The target, a carrier domain-containing protein from Fibrisoma, presents a chemically mixed site. Acidic side chains and an arginine lie among hydrophobic residues, along short helices and loops with exposed backbone. A binder has to cover the nonpolar surface while finding partners for the polar groups it shields from water. The binder here is a nanobody, numbered sequentially along its chain rather than by an antibody scheme. All structures and binding outcomes described below come from calculation, not experiment.

Target sequence: MTNDFDMTDSMNAPVRRMLREMGVRQEALTNEADLTLDLGLDSLDRIDLLVQLEIRYGIRIVDQEWHRLHTIRQMEYYVAEQIGRKRCLTSSLVKADIETAA

Starting nanobody: QVQLQESGGGSVQAGGSLRLSCVASGSISSIRVMDWYRQAPGKQRELVAGITARDVAYYGDFVKGRFTISRDNAKNTVYLQMDSLKPEDTAVYYCAASTRGAFYGSPDYWGHGTQVTVSS

In silico complex, binder last:
Amino acid sequence: MTNDFDMTDSMNAPVRRMLREMGVRQEALTNEADLTLDLGLDSLDRIDLLVQLEIRYGIRIVDQEWHRLHTIRQMEYYVAEQIGRKRCLTSSLVKADIETAA
Amino acid sequence: QVQLQESGGGSVQAGGSLRLSCVASGSISSIRVMDWYRQAPGKQRELVAGITARDVAYYGDFVKGRFTISRDNAKNTVYLQMDSLKPEDTAVYYCAASTRGAFYGSPDYWGHGTQVTVSS
């Protein structure tokens, strides 16, 4: 019996998770897949994906940078970076809240 | 309208190989994805493999490297090379096509199906 899914490498990643929830065939969620040309997302679908990622992960996605991204690999890398930046900002805000709430 | 015609099915012994072909005709410029599905008696139809217009291939988990999907754009034909066949691969194999890409579930067009039987 083999473990055919690697949750840390593909299906647990933020963009893949959101695409599955939007109804994309999980087998098609490869790093090389182009969201528009392979998966068929139109501009409204891409905006919805952006919004859901911002809401779910509490991050800001820069529109200019988002429009340049095409594949799942590119988008996952970008989103991971934004999550990392948010963690730093959240740490600073929590520290400030503690100082003021005393 | 898109028409899909499968060929290459048949009977083989376990461990053998078959190559399925699917020729698309009609309004083929609208096709974004071609897939192979299979359905065994009493089971639900399941994805075997798919390939996009950019040659991005994907496979069902059960394939485990035994099958390879490919395309010949000049002939509007998609192939499924099936190696190391097992009795559990016995099913009707269907070619399918989608005009929207892989995003919205079920394919838009289906072929008639071709029977594959693998004997132990």
């Amino acid at each position: 019996m083999t473990n055919d899914f690697d949750m840390t490498d593909s299906m647990n990643a933020p963009v893949r998770r959101m695409l599955r929830e939007m109804g994309v065939r999980q087998e098609a969620l490869t790093n090389e897949a182009d969201l528009t040309l392979d998966l068929g997302l139109d501009s409204l679908d891409r905006i919805d994906l952006l919004v859901q990622l911002e809401i779910r992960y509490g991050i800001r996605i820069v529109d200019q940078e988002w429009h340049r991204l095409h594949t799942i690999r590119q988008m996952e890398y970008y989103v991971a970076e934004q999550i990392g930046r948010k963690r730093c900002l959240t740490s600073s805000l929590v520290k400030a809240d503690i100082e003021t709430a005393a | 309208q898109v028409q899909l015609q499968e060929s290459g099915g048949g009977s083989v012994q376990a461990g053998g190989s078959l190559r399925l072909s699917c020729v698309a005709s009609g309004s083929i410029s609208s096709i974004r994805v071609m897939d192979w599905y299979r359905q065994a008696p009493g089971k639900q139809r399941e994805l075997v493999a798919g390939i996009t217009a950019r040659d991005v291939a994907y496979y069902g988990d059960f394939v485990k490297g035994r099958f390879t999907i490919s395309r010949d754009n000049a002939k509007n034909t998609v192939y499924l090379q099936m190696d190391s066949l097992k009795p559990e691969d016995t099913a009707v194999y269907y070619c399918a096509a989608s005009t929207r890409g892989a995003f919205y579930g079920s394919p838009d067009y289906w072929g008639h199906g071709t029977q594959v039987t693998v004997s132990s």

In the starting model, the target's Arg25 forms a salt bridge with the binder's Asp35 and hydrogen bonds with its Tyr58, Ser98 and Gly105. The binder's Thr52, Arg54 and Val56, in CDR2, gather around the target's Asp38, while Ala102 and Phe103, in CDR3, lie along the target loop containing Leu39. Each design makes one swap in the template, the best nanobody so far, and is compared with it.

## Design 1: Met34Thr

Met34Thr, in CDR1, leaves predicted affinity essentially unchanged. Neither side chain makes a steady contact with the target, which probably explains the indifference. Elsewhere, the binder's Val56 gains packing against the target's Glu32, to no evident benefit. The template keeps Met34.

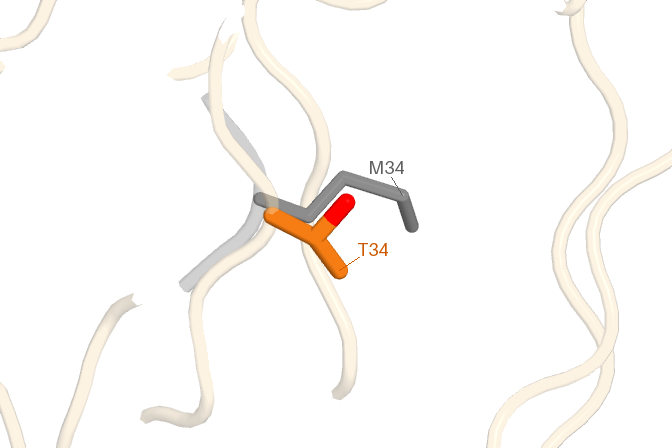
Met34Thr, with no target residue near enough to draw; close-ups show the old side chain in gray, the new one in orange and target residues in blue. Each close-up shows one of several predicted models, with close polar atoms joined by dashes; the text follows the consensus of the predictions, so the two can differ.

## Design 2: Gly105Gln

With Gly105Gln in CDR3, the design scores level with the template. Glutamine retains glycine's backbone hydrogen bond to the target's Arg25 and adds packing against it. However, the binder's Asp35 and Tyr58 lose their bonds to that arginine, and Phe103 leaves the target's Asp45. Gains and losses may cancel, and glycine stays.

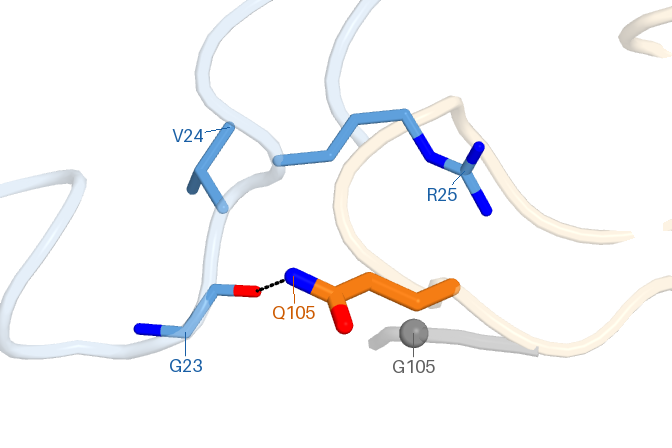
Gly105Gln beside the target's Gly23, Val24 and Arg25.

## Design 3: Ala102Met

Computed binding goes down with Ala102Met. This CDR3 alanine rests on the target's Leu39 and makes backbone-to-backbone hydrogen bonds with Asp38 and Leu39. The methionine variant has no reliable pose. Backbone pairing requires a close approach, which a longer side chain plausibly obstructs.

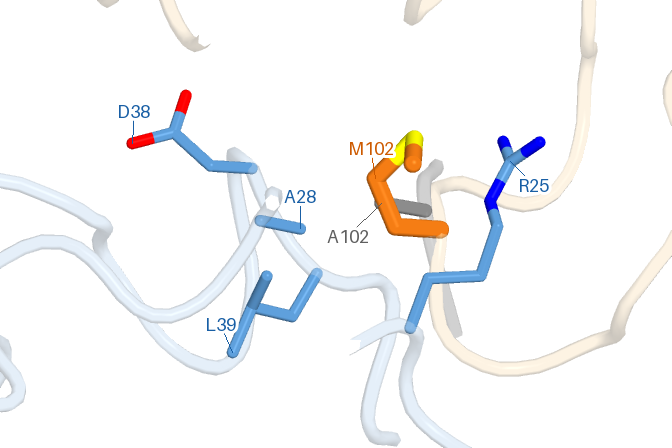
Ala102Met with the target's Arg25, Ala28, Asp38 and Leu39.

## Design 4: Arg54His

The CDR2 swap Arg54His is strongly disfavored by the calculation. Arginine lies against the target's Leu37 and Asp38 and forms a salt bridge with the latter. Histidine is shorter and mostly uncharged, so it is unlikely to replace that ion pair, though the variant's placement is too uncertain to confirm this.

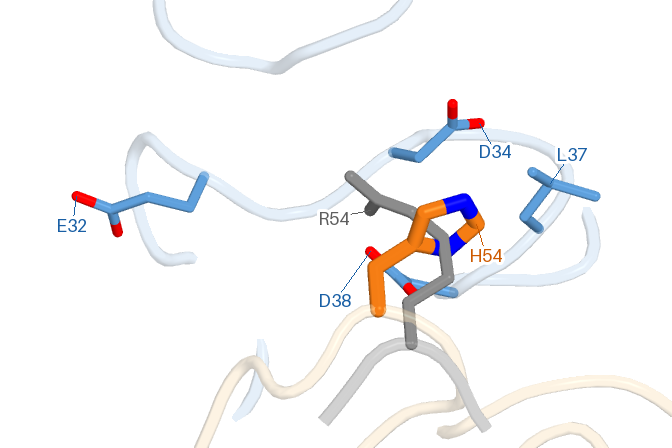
Arg54His near the target's Glu32, Asp34, Leu37 and Asp38.

## Design 5: Asp35Trp

Predicted affinity decreases sharply with Asp35Trp, in CDR1. Aspartate supplies a countercharge for the target's Arg25, and with tryptophan no dependable complex emerges. The swap removes a charge and adds a bulky ring at once, so either change could be responsible.

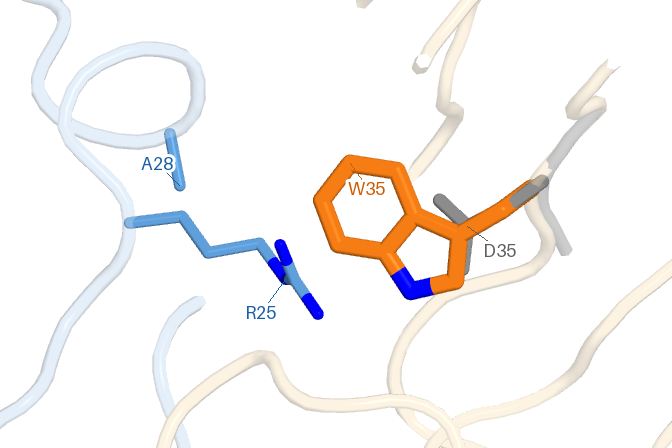
Asp35Trp with the target's Arg25 and Ala28.

## Design 6: Val33Asp

Val33Asp, also in CDR1, is expected to give a weaker binder. Valine only grazes the target's Arg25 and Asp38, and the variant cannot be placed with confidence. A carboxylate here might be repelled by Asp38, or buried without pairing well with Arg25. Proximity to an opposite charge does not guarantee a useful salt bridge.

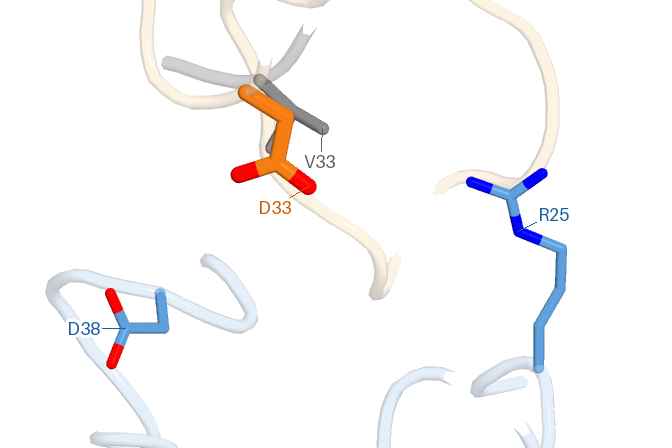
Val33Asp with the target's Arg25 and Asp38.

## Design 7: Val56Lys

The Val56Lys design scores below the template. This CDR2 valine packs against the target's Asp38. Lysine might seem a natural partner for an acid, but it yields no trustworthy pose. Perhaps compact packing matters more here than a second positive charge close to the binder's Arg54.

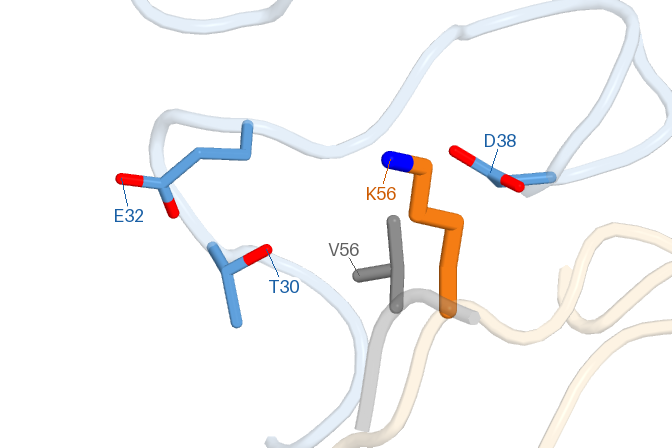
Val56Lys near the target's Thr30, Glu32 and Asp38.

## Design 8: Gly101Trp

Gly101Trp, in CDR3, sends computed binding far down. Glycine just brushes the target's Asp38, Leu39 and Gly40, and the tryptophan variant settles into no convincing arrangement. Light contact need not mean spare room: the ring may crowd the target, or the loop may need backbone angles that glycine adopts most easily.

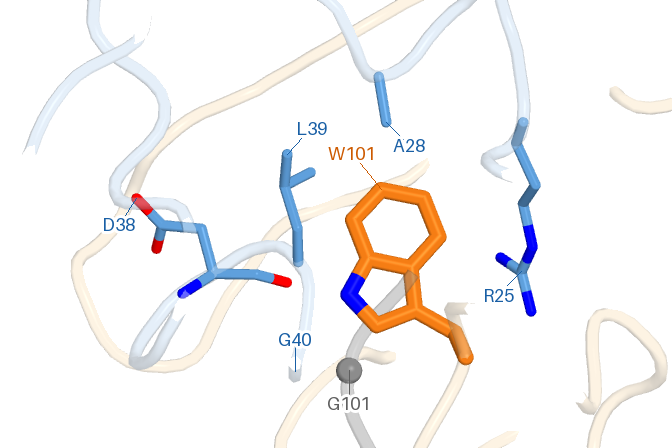
Gly101Trp, with the variant laid onto the earlier design's pose, beside the target's Arg25, Ala28, Asp38, Leu39 and Gly40.

## Design 9: Tyr58His

Predicted affinity increases with Tyr58His, in CDR2. Like tyrosine, histidine hydrogen-bonds to the target's Arg25 and packs against Glu27 and Ala28. The smaller polar ring may fit better, but the unchanged contacts do not explain the gain. This design becomes the template.

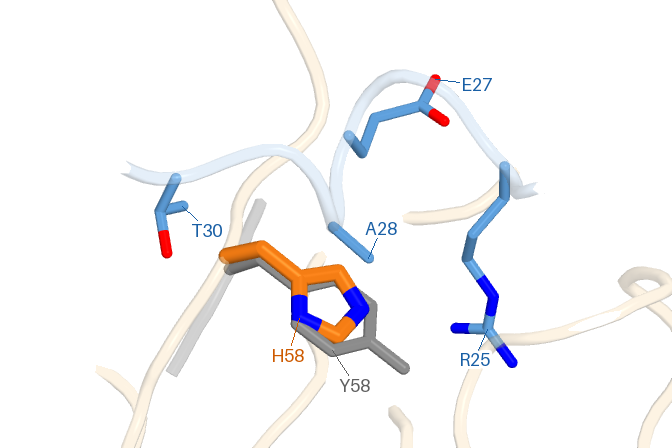
Tyr58His with the target's Arg25, Glu27, Ala28 and Thr30.

## Design 10: Arg54Tyr

On the His58 template, Arg54Tyr scores far lower. Tyrosine could in principle cover the target's Leu37 as arginine does, but it has no charge to offer Asp38. No well-defined pose results. As with histidine, loss of the salt bridge is the likely cause, and Arg54 stays.

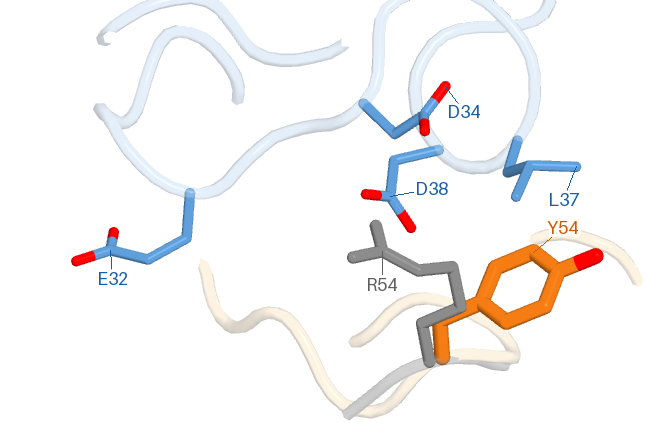
Arg54Tyr, with the variant laid onto the earlier design's pose, near the target's Glu32, Asp34, Leu37 and Asp38.

## Design 11: Pro107Asp

Pro107Asp, in CDR3, is expected to make a much stronger binder. Proline has no lasting contact with the target, whereas aspartate forms a salt bridge with Arg25. The binder's Phe103 also gains a backbone hydrogen bond to Arg25 and packing on the target's Gly23 and Gly40, while Arg54 stops packing on Asp38 but keeps its salt bridge.

An arginine's guanidinium group can engage more than one carboxylate, so the new ion pair is a plausible source of the gain. Removing proline's backbone constraint may also help the loop settle. The template now carries His58 and Asp107.

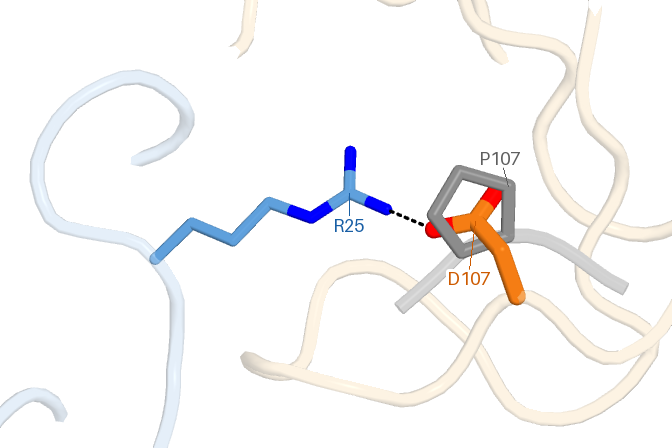
Pro107Asp beside the target's Arg25.

## Design 12: Arg54Tyr with Asp107 present

Repeated on the new template, Arg54Tyr causes a large decrease in predicted affinity. This time the variant's contacts can be read: tyrosine preserves the packing on the target's Leu37 but loses the salt bridge to Asp38. That points to charge as arginine's main contribution, in keeping with both earlier designs at this position.

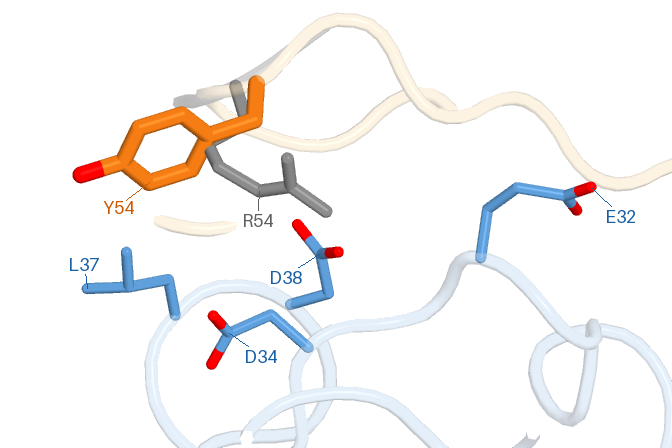
Arg54Tyr near the target's Glu32, Asp34, Leu37 and Asp38.

## Design 13: Phe103Gly

The calculation disfavors Phe103Gly, in CDR3. Phenylalanine covers the target's Gly23, Val24 and Gly40 and bonds to Arg25 through its backbone. Glycine makes only backbone hydrogen bonds, with Arg25 and Leu39, while neighboring Ala102 loses its hold on both.

The binder's Arg32 gains a hydrogen bond to the backbone of the target's Leu37, its Tyr37 bonds to Arg25, and Arg54 packs on Asp38 again. These additions apparently cannot make up for the lost aromatic packing and the disturbed loop.

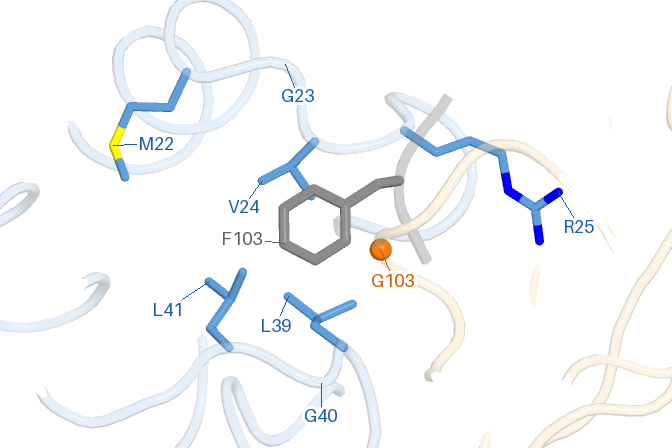
Phe103Gly with the target's Met22, Gly23, Val24, Arg25, Leu39, Gly40 and Leu41.

## Design 14: His58Arg

His58Arg drops the design far below the template's score. Histidine hydrogen-bonds to the target's Arg25 while resting on Glu27 and Ala28; with arginine, the binding arrangement is unresolved. Although Glu27 offers an opposite charge, a long cationic side chain would probably repel Arg25 and cannot accept a hydrogen bond from it.

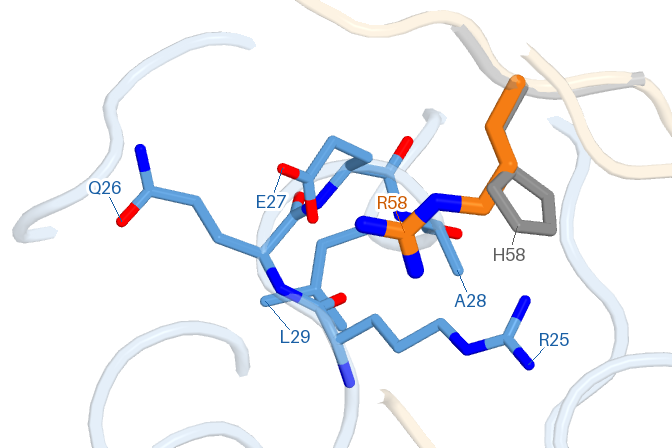
His58Arg, with the variant laid onto the earlier design's pose, beside the target's Arg25, Gln26, Glu27, Ala28 and Leu29.

## Design 15: Tyr104Phe

Computed binding falls steeply with Tyr104Phe, in CDR3. In the template, tyrosine pairs its backbone with the target's Gly23, packs on Val24 and Arg25, and hydrogen-bonds to the backbone of Gln26. Phenylalanine retains only a glancing contact with Gly23, and the binder's Phe103 loses its backbone bond to Arg25. The side chains differ only by a hydroxyl, which suggests that its bond to Gln26 holds this stretch of the loop in place.

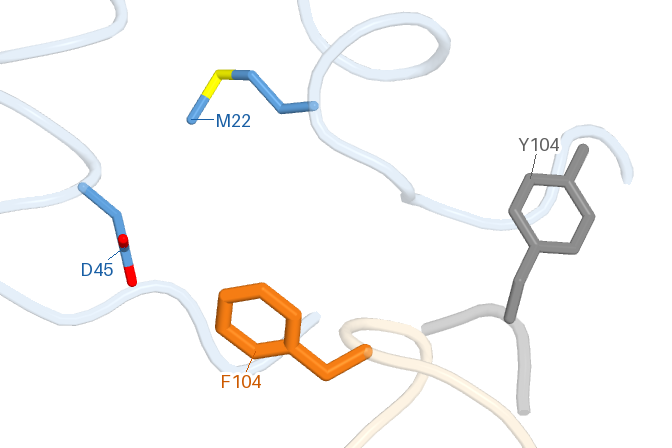
Tyr104Phe, with the old binder laid onto the new pose, near the target's Met22 and Asp45.

## Design 16: Thr52Ser

The CDR2 swap Thr52Ser is favored by the calculation. Both residues hydrogen-bond to the target's Asp38 and pack against it, so the contacts leave the improvement unexplained. Shedding a methyl group may let the hydroxyl approach the carboxylate more comfortably. Ser52 joins His58 and Asp107 in the template.

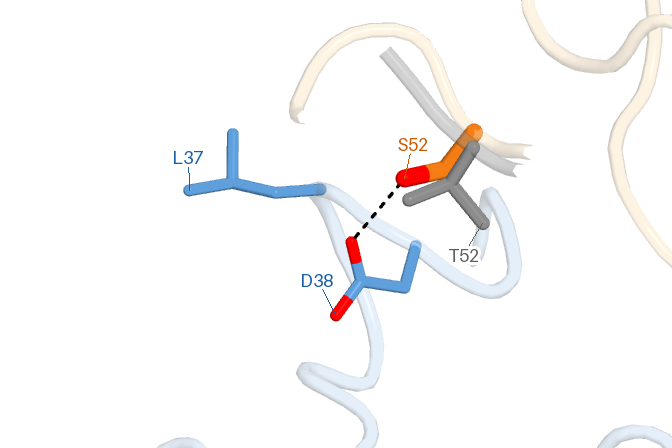
Thr52Ser with the target's Leu37 and Asp38.

## Design 17: Ser106Lys

Ser106Lys, in CDR3, makes no appreciable difference to computed binding. Serine only skims the target's Arg25, and lysine has no persistent contact, although the binder's Tyr104 loses its packing on the target's Gly23. The new charge probably points into solvent. Serine is retained.

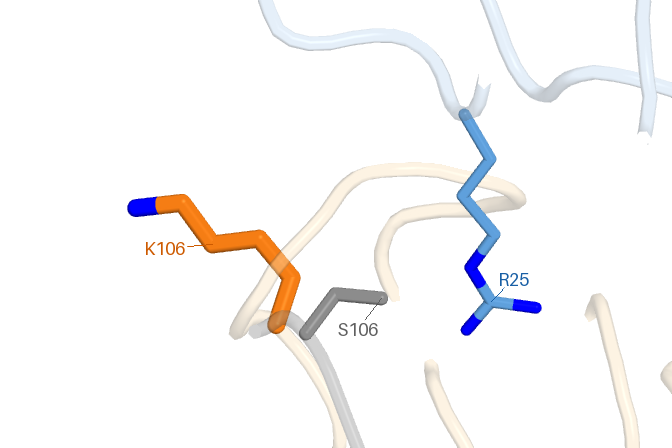
Ser106Lys near the target's Arg25.

## Design 18: His58Asn

With His58Asn, predicted affinity decreases. Asparagine still packs on the target's Glu27 and Ala28 but loses histidine's hydrogen bond to Arg25, and the binder's Phe103 loses its backbone bond to that arginine too. An amide can accept hydrogen bonds, but this one may lack the reach or orientation that histidine and tyrosine provide. The template keeps His58.

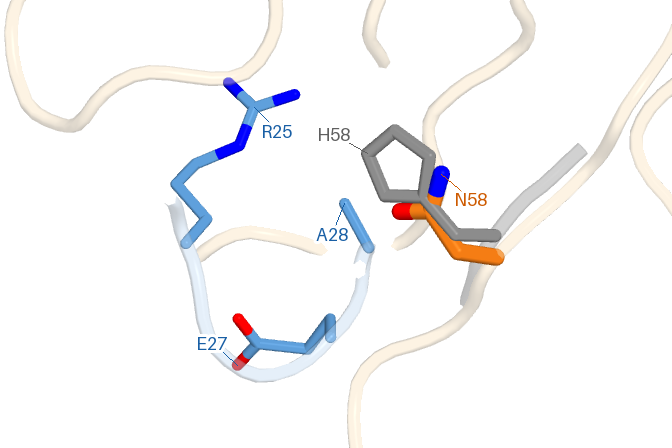
His58Asn with the target's Arg25, Glu27 and Ala28.

## The resulting nanobody

The best design overall combines Thr52Ser, Tyr58His and Pro107Asp. It scores far above the starting nanobody, and its interface is modelled with confidence.

Final sequence: QVQLQESGGGSVQAGGSLRLSCVASGSISSIRVMDWYRQAPGKQRELVAGISARDVAHYGDFVKGRFTISRDNAKNTVYLQMDSLKPEDTAVYYCAASTRGAFYGSDDYWGHGTQVTVSS

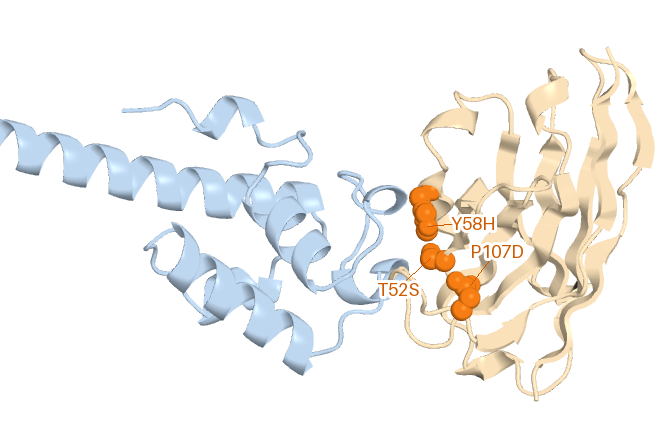
The whole final complex, with the target in pale blue, the binder in pale orange and the side chains that differ from the start as orange spheres.

## What this target asks of a binder

The predictions favor surrounding the target's Arg25 with acids and hydrogen-bond acceptors. The binder's Asp35 and Asp107 supply the salt bridges, and the backbones of Ala102 and Phe103 add hydrogen bonds. Position 58 does best with a polar ring that reaches Arg25 while resting on Glu27 and Ala28: histidine ranks above tyrosine, asparagine and arginine.

At the target's Asp38, the calculations prefer a positive charge from Arg54, a small hydroxyl side chain at binder position 52 and compact packing from Val56.

Along the target's loops, they favor a close-fitting CDR3, with small residues at 101 and 102, Phe103 covering the target's Gly23, Val24 and Leu41, and Tyr104 bonding to the backbone of Gln26. In the final model, the binder's Arg100 also pairs with the target's Asp45, and framework Leu47 packs on Arg25 and Glu27, though no design tests either residue. Binder positions 34, 105 and 106 tolerate the one swap tried at each.

The predictions argue against bulk at binder positions 35, 101 and 102, against losing the charge at 54, the ring at 103 or the hydroxyl at 104, and against an acid at 33 or a positive charge at 56 or 58. Added charge is favored here only where the model shows it forming a salt bridge.